# Swapping side chains on a minibinder against a DUF4275 family protein

The target is a DUF4275 family protein from Gammaproteobacteria, possibly a single domain of it: MSYIENLNRDDFRVVSGEDAIKIAHQWLSVFCPKRTSFKGIYRFKTYVWDEMTCEFQKDAALIEYENQISHEYVIMEDCFGHDRSEIYITNKKPTGNSYLEDFHVFPKNMAWSMSFTHEDSWIGPLFSKHPFYEKLNAKNVKAMRAVSQFK

The starting binder has 77 residues: GSPAIKFLIELLKALGRVFDELEDLKEDLEKSGEGDPEVIKLIDEAMKEVDKELDKASQQLTREFAKEDAEKAAAQQ

Here is the predicted structure of the unmutated complex.
């Protein structure tokens, strides 16, 4: 994934194995109702972003995403599973998709998800909210304020 | 994790690859226009059986993770 390849190694950590599969499964259960089982992780021929719900698309998604504040961001490739089993956690928020890749950005509590696509400007990007977005996002804002007070 | 969880993850990966290969074969036969309809039907039936095994393995993995989480919670008491 090009965004991660361009980060300093100290700016992200890698999640793999069982923990990564649990994150991907939980994410699917929130944002992709057609893929709510572990089977959904290993179905590789259909883009996940094509089957997810969203509140905002394109420029509206970018505007909403720019307003999001979180201590950490989870970055997951759309094709997680078959040949991709790693998830990345970073404090460096992706600001764009210049390589037109397929990946998801979300806080650990999955309050929201930003999905970048290889079809961005035509179909994507997509911004999605957890059913409990207001409660979960408030926790992210509170956590970020606490971190900022000690920097 | 457990040996059962590790096995189920590898089983899901293998079944996913088989499903993808069958889907590619079906698409190639359909695109060529030379695919025997009976062969395509057999591929569809095989894909359905692989999908059934994917569902079964997924359900088993769900149960194994729940068991592991319960064991971790009990150990913290």
């Amino acid at each position: 994934m090009s965004y991660i390849e361009n980060l300093n190694r100290d700016d992200f950590r890698v999640v793999s194995g069982e923990d990564a599969i649990k994150i991907a499964h939980q994410w699917l259960s929130v944002f992709c109702p057609k893929r709510t089982s572990f089977k959904g992780i290993y179905r590789f021929k259909t883009y996940v972003w094509d089957e997810m719900t969203c509140e905002f698309q394109k420029d509206a998604a970018l505007i909403e995403y720019e307003n999001q504040i979180s201590h950490e961001y989870v970055i997951m490739e759309d094709c997680f599973g078959h040949d991709r089993s790693e998830i990345y956690i970073t404090n460096k928020k992706p600001t764009g998709n210049s390589y037109l890749e397929d990946f998801h950005v979300f806080p650990k509590n999955m309050a929201w998800s930003m999905s970048f696509t290889h079809e961005d400007s035509w179909i994507g990007p997509l911004f999605s909210k957890h059913p409990f977005y207001e409660k979960l996002n408030a926790k992210n804002v509170k956590a970020m304020r606490a971190v900022s007070q000690f920097k | 994790g457990s040996p059962a969880i590790k096995f189920l993850i590898e089983l899901l990966k293998a079944l996913g690859r088989v499903f993808d290969e069958l889907e590619d074969l079906k698409e190639d036969l359909e695109k060529s226009g030379e695919g025997d309809p009976e062969v395509i039907k057999l591929i569809d039936e095989a894909m359905k059986e692989v999908d059934k095994e994917l569902d079964k393995a997924s359900q088993q993995l769900t149960r194994e993770f729940a068991k592991e989480d319960a064991e971790k919670a009990a150990a913290q008491q």

On the target, the site combines helical residues E18, I21, K22, H25, K39, I41, Y42 and R43 with loop residues F38, F44, K45 and G81. The binder covers it with two helices. Helix 1 lies along target E18, I21 and Y42 through K45, while helix 2 faces F38, K39, R43, E18 and K22.

All structures and binding effects here are computed estimates, and none has been checked by experiment. Each design is built on, and compared with, the best one so far, called the reference. Swaps always refer to binder residues.

## Design 1: L54->A, S58->E, L61->F

In helix 2, L54 rests against target K39, S58 hydrogen-bonds to the backbone of F38 and K39, and L61 leans on F38. The design is a poorer predicted binder and cannot be placed reliably on the target. Losing the serine's hydrogen bonds while crowding F38 may be responsible, but the swaps cannot be separated.

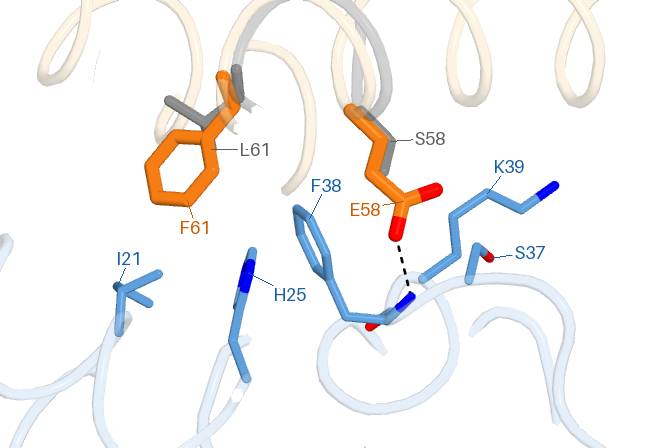
S58->E and L61->F near target H25, F38 and K39, with old side chains gray, new ones orange and target residues blue. Here and below, any dashes link polar atoms that lie close in one sampled model; the text follows the consensus of the predictions, so the two can differ.

## Design 2: I5->E, R17->Y, F19->P

Along helix 1, I5 contacts target E18, R17 grazes F44 and H82, and F19 lies against R43. This combination ranks far lower, and its placement is uncertain. Proline probably disrupts the helix, and a glutamate at position 5 could repel target E18.

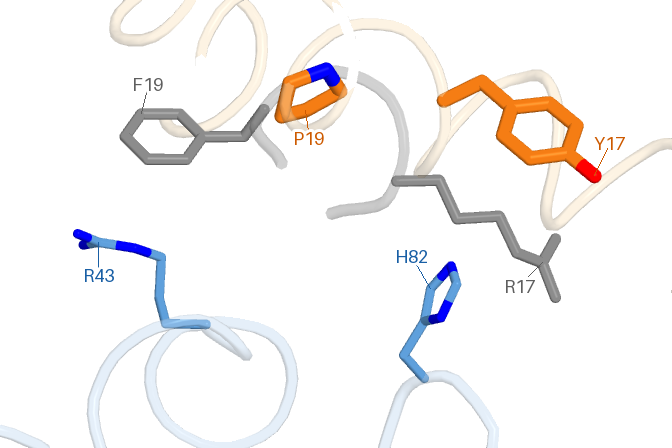
R17->Y and F19->P near target R43 and H82, with the variant laid onto the reference pose.

## Design 3: D20->F, E23->Y, L61->A

D20 touches target F44 and K45, E23 also meets K45, and L61 sits on F38. The swaps are predicted to be neutral together. Both new rings lie against K45, F20 also reaches H82, and binder R17 gains a salt bridge to target D83. A61 still touches F38. These positions seem tolerant, unless gains and losses cancel.

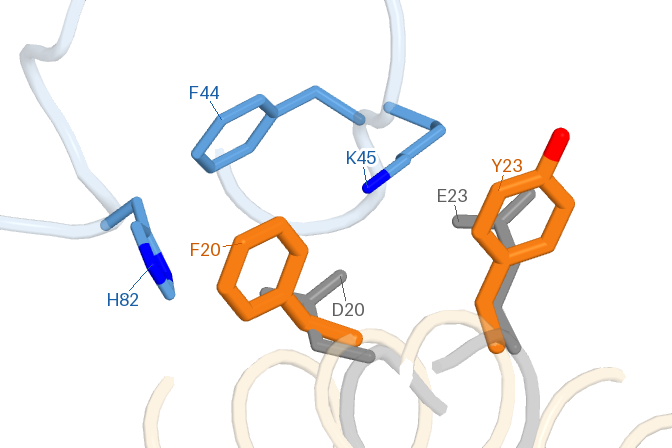
D20->F and E23->Y beside target F44, K45 and H82.

## Design 4: E23->D, E49->K, L54->E

E23 contacts target K45 and L54 contacts K39, while E49 has no lasting partner. The design ranks about level with the reference. D23 forms a salt bridge with K45, and E54 forms one with R43 while staying against K39. However, binder S58 loses its hold on K39 and F65 leaves E18, which may offset the new charge pairs. The starting binder remains the reference.

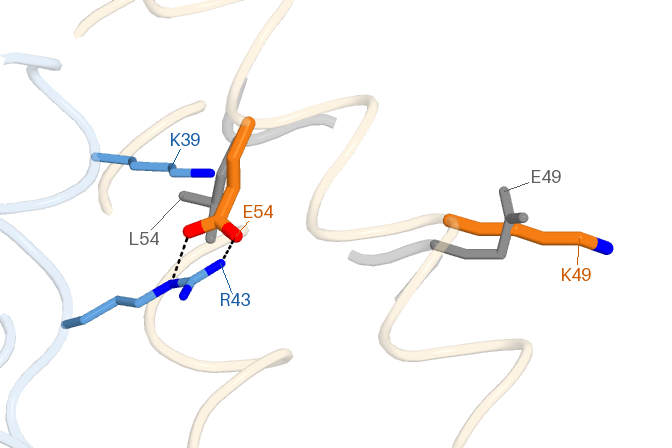
L54->E and E49->K, shown with target K39 and R43.

## Design 5: K13->F, F65->W

K13 in helix 1 lies against target Y42, and F65 in helix 2 contacts E18, K22 and F38. The result is a far better predicted binder and becomes the reference.

F13 keeps the Y42 contact, W65 settles against I21, K22 and H25, and the pose shifts. Binder I9 now reaches E18 and D20 pairs with R43, while the E23 contact with K45, the D51 bridge to K39 and the S58 hydrogen bond to F38 disappear. The added ring surface probably buries more of the target's nonpolar face, though neither swap can be credited alone.

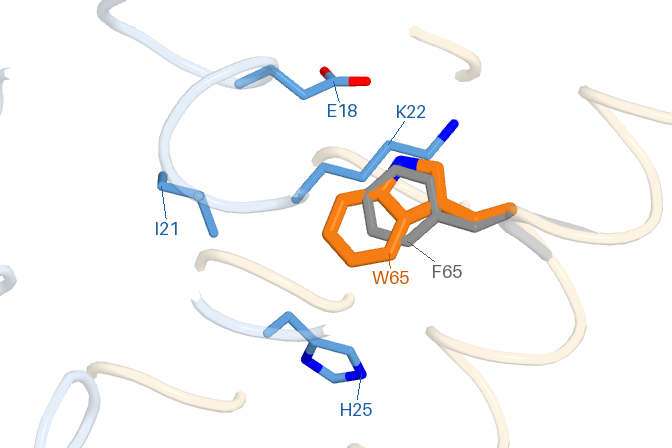
F65->W among target E18, I21, K22 and H25, with the old binder laid onto the new pose.

## Design 6: F13->S, D51->I

F13 rests on target Y42, and D51 in this pose only brushes T36. The pair is predicted to be strongly deleterious. S13 hardly reaches Y42, I51 leans on T36, and the binder shifts, losing the F19 contact with R43 and the D20 hydrogen bond to the F44 backbone. Serine likely leaves bare the surface that the ring covered, and removing an acid near basic target residues may add to the cost.

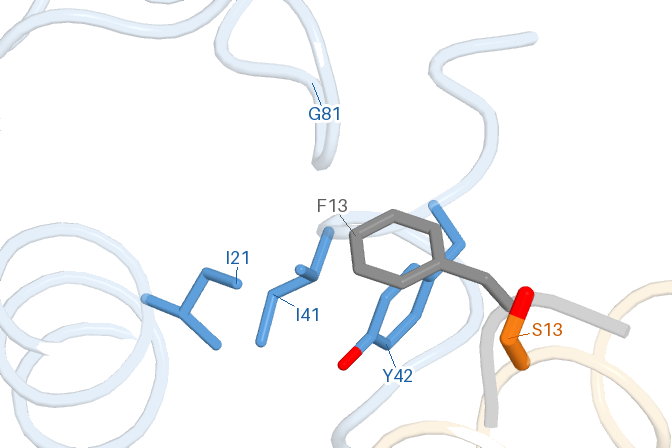
F13->S near target I21, I41, Y42 and G81.

## Design 7: D51->N, S58->V

Both old residues make only marginal contact, D51 with target T36 and S58 with H25. The design ranks much lower. V58 meets F38 and Y42, N51 skims K39, and binder L61 comes away from H25. The contacts do not readily explain so large a drop, though the lost negative charge at position 51 is a candidate.

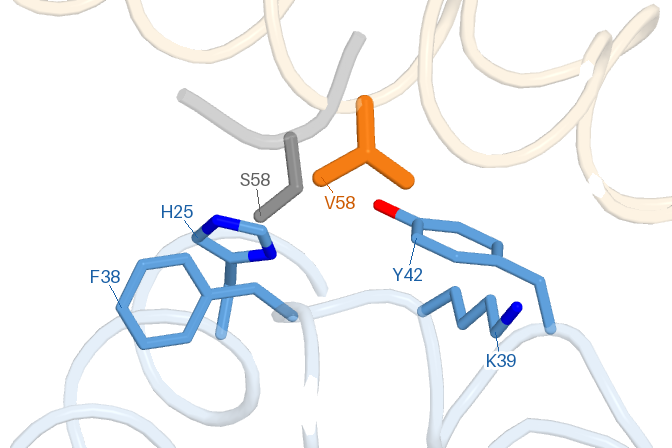
S58->V amid target H25, F38, K39 and Y42.

## Design 8: D20->S, L54->E, S58->I

D20 forms a salt bridge with target R43 and hydrogen-bonds to the F44 backbone. L54 now has no steady partner, and S58 grazes H25. This design ranks higher, and all three swaps carry forward into the new reference.

S20 nearly lets go of R43, but E54 pairs with that arginine and lies along K39, while I58 fits against F38 and K39. Binder D51 recovers its bridge to K39 and F13 reaches F44, although L61 and T62 loosen from H25. Helix 2 plausibly gains by offering both acids and nonpolar bulk around K39. L54->E was also part of the neutral design 4, so any benefit seems to depend on context.

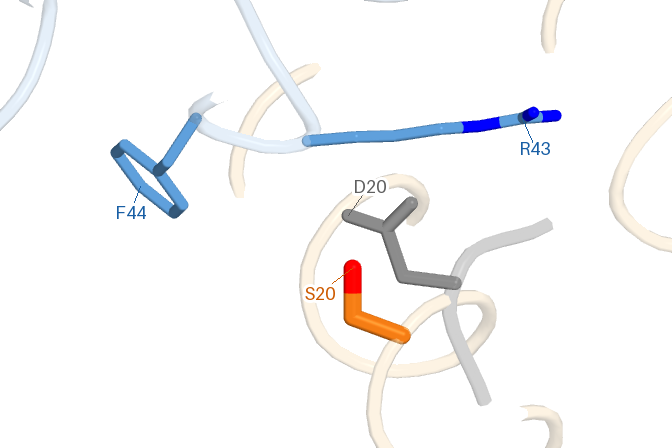
D20->S next to target R43 and F44.

## Design 9: K48->A, E68->D

K48 makes no persistent contact with the target, and E68 only skims K22. The predicted effect is neutral, so the reference stands. Neither new side chain engages the target steadily, as fits positions outside the core of the interface.

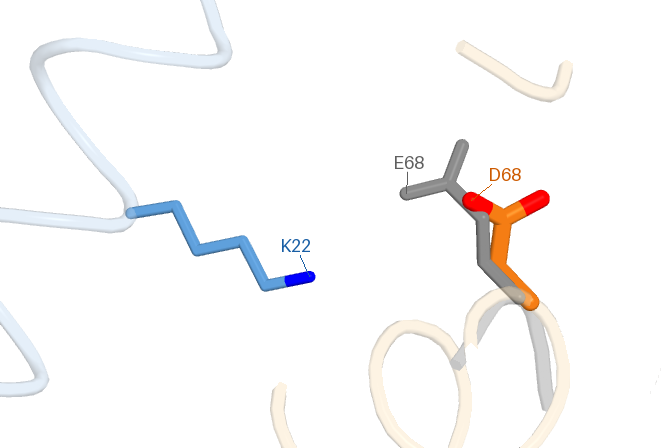
E68->D near target K22.

## Design 10: I9->N, L61->M, W65->D

I9 lies against target E18 and I21, L61 brushes H25 and Y42, and W65 covers I21, K22 and H25. The design is a much poorer predicted binder. N9 hydrogen-bonds to Y42 and M61 finds F38, but D65 sits close to the like-charged E18. Binder F13 also loses I21 and F44, and D69 loses its bridge to K22. Stripping the nonpolar cover from I21 probably costs more than a hydrogen bond can repay.

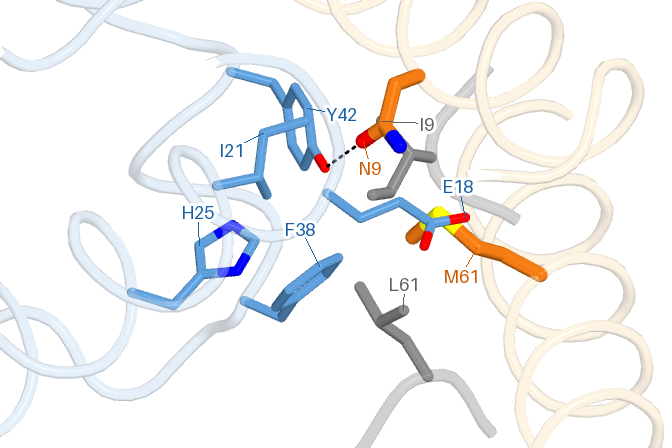
I9->N and L61->M with target E18, I21, H25, F38 and Y42.

## Design 11: D51->K, E54->R

D51 forms salt bridges with target K39 and R43, and E54 shares R43 while resting on K39. Reversing both charges is predicted to be severely deleterious, and no dependable binding arrangement emerges. Repulsion between the new basic side chains and the target's basic pair is the natural explanation.

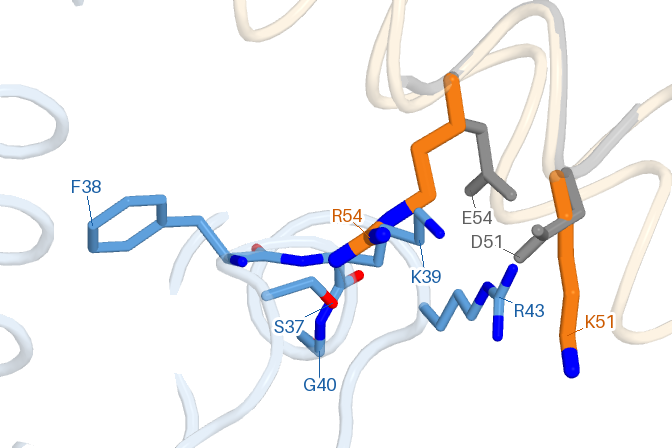
D51->K and E54->R near target F38, K39 and R43, with the variant laid onto the reference pose.

## Design 12: S2->Y, G16->L, D55->Y

S2, in the N-terminal loop, grazes target E18. G16 passes close to Y42 and R43, and D55 pairs with K39. The design falls far lower in rank, with its docking unresolved. Leucine may not fit where glycine lets helix 1 approach the target, and tyrosine cannot replace the charge of D55.

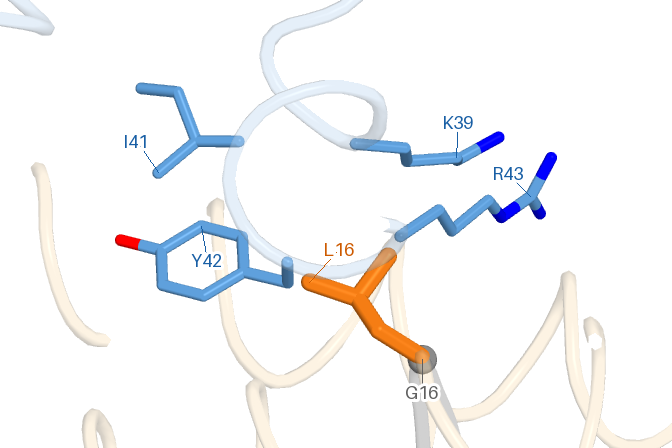
G16->L near target K39, I41, Y42 and R43, with the variant laid onto the reference pose.

## Design 13: E54->Q, E68->N

E54 lies on target K39 and forms a salt bridge with R43, while E68 is at the fringe of K22. Exchanging these acids for amides gives a poorer predicted binder. Q54 keeps the K39 contact but offers R43 only a hydrogen bond, and N68 has no steady partner. Since position 68 lost its contact without penalty in design 9, the missing charge at 54 is the likelier cause.

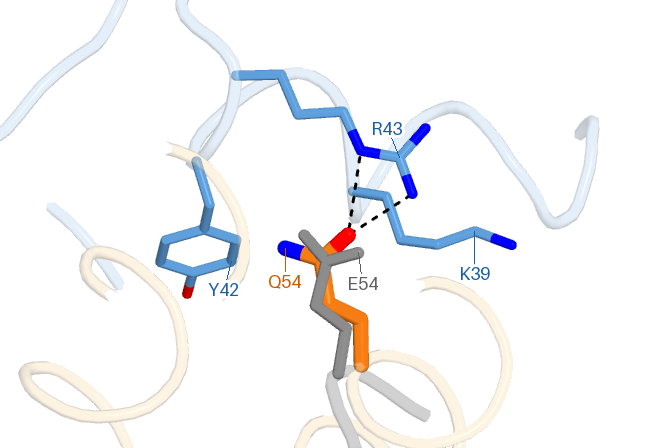
E54->Q beside target K39, Y42 and R43.

## Design 14: G16->E, E23->R, E68->F

G16 sits just off target Y42 and R43, E23 now pairs with K45, and E68 brushes K22. The set is predicted to be strongly deleterious, and the binder's position is left in doubt. As in design 12, a side chain at 16 may be in the way, even one whose charge suits R43. Arginine at 23 could also repel K45.

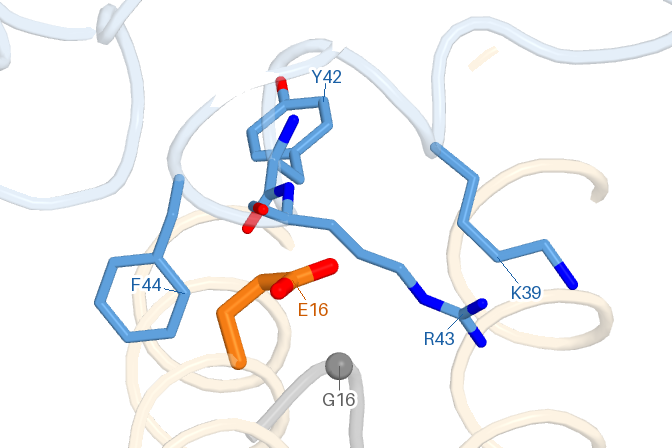
G16->E near target K39, Y42, R43 and F44.

## Design 15: F13->K, F19->Y, V39->I

F13 now nestles among target I21, Y42, F44 and G81. F19 lies against R43, and binder V39 has no lasting target contact. The design ranks lower. Y19 preserves the R43 contact and I39 stays out of the interface, but K13 touches only Y42. That points to the lost ring at 13 as the main cost.

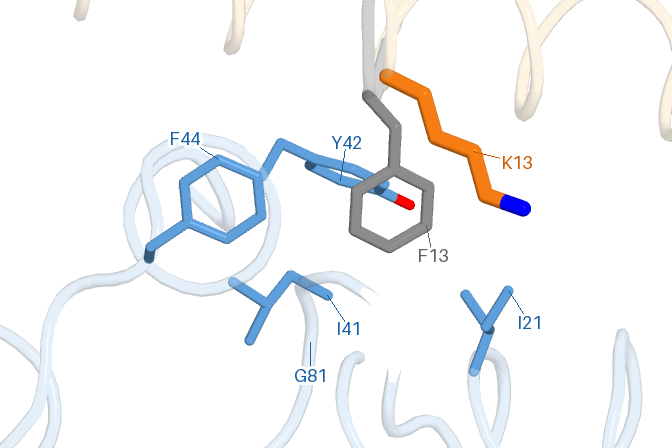
F13->K among target I21, I41, Y42, F44 and G81.

## Design 16: I9->F, F13->V, F19->P

In helix 1, I9 contacts target E18 and I21, F13 spans the patch around Y42, and F19 meets R43. This is a far poorer predicted binder, without a trustworthy pose. Proline could again break the helix, so the result says little about whether position 9 accepts a ring or 13 a valine.

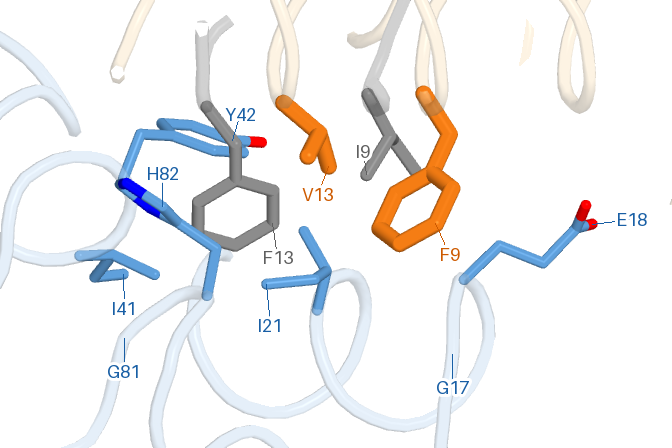
I9->F and F13->V near target E18, I21, Y42 and G81.

## Design 17: L12->N, E54->D, L61->R

L12 rests against target Y42, E54 engages K39 and R43, and L61 lightly contacts H25 and Y42. The design ranks far below the reference and has no well-defined placement. Polar replacements for both leucines likely weaken the packing around Y42, and the shorter aspartate may struggle to reach R43.

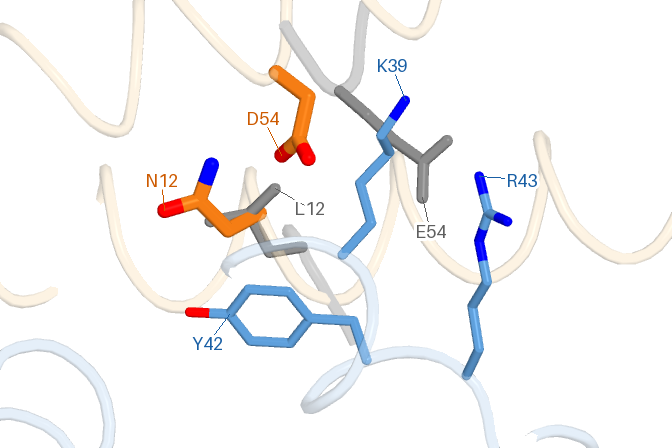
E54->D and L12->N with target K39, Y42 and R43.

## Design 18: F13->L, D51->E, E68->Q

F13 contacts target I21, Y42, F44 and G81, D51 bridges K39 and R43, and E68 grazes K22. Though chemically conservative, the swaps are predicted to be strongly deleterious. L13 retains only Y42, and E51 holds R43 but loses K39. A new hydrogen bond from Q68 to K22 does not compensate. Shape appears to matter at 13 and 51, beyond simply being nonpolar or acidic.

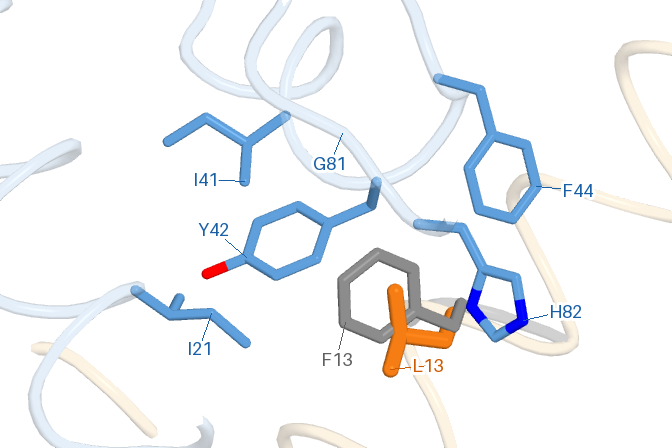
F13->L near target I21, Y42, F44 and G81.

## What the target wants from a binder

The best binder is design 8, carrying K13->F, D20->S, L54->E, S58->I and F65->W. It is a far better predicted binder than the start, with a confidently modelled interface: GSPAIKFLIELLFALGRVFSELEDLKEDLEKSGEGDPEVIKLIDEAMKEVDKEEDKAIQQLTREWAKEDAEKAAAQQ

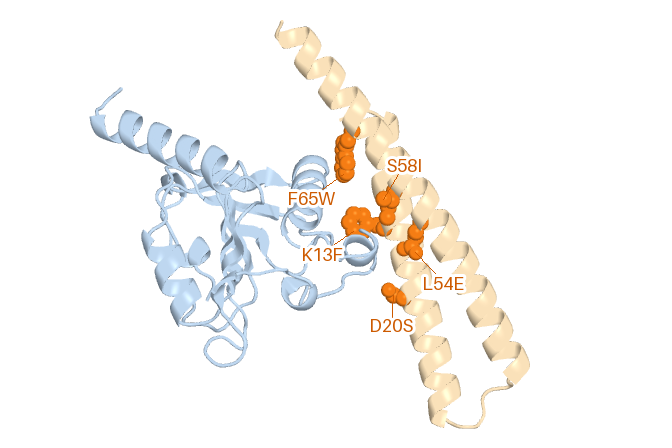
The final complex, with the target pale blue, the binder pale orange and side chains that differ from the start as orange spheres.

Because swaps always came in groups, the preferences of individual positions are inferences. The predictions favor broad nonpolar cover over target I21 and Y42: phenylalanine at binder position 13, reaching to F44 and G81, and tryptophan at 65, against I21, K22 and H25. Binder I9 and L12 support this patch, while I58 contacts target F38 and K39, and F19 lies on R43.

They also favor acids facing target K39 and R43, specifically aspartate at 51 and 55 and glutamate at 54. Binder E23 and D69 add outlying salt bridges to K45 and K22. Positions 20, 48, 49 and 68 appear more forgiving.

The changes to avoid, on these predictions, are smaller or polar replacements in the nonpolar patch, neutralized or reversed charges opposite K39 and R43, a bulky side chain in place of G16, and proline within helix 1.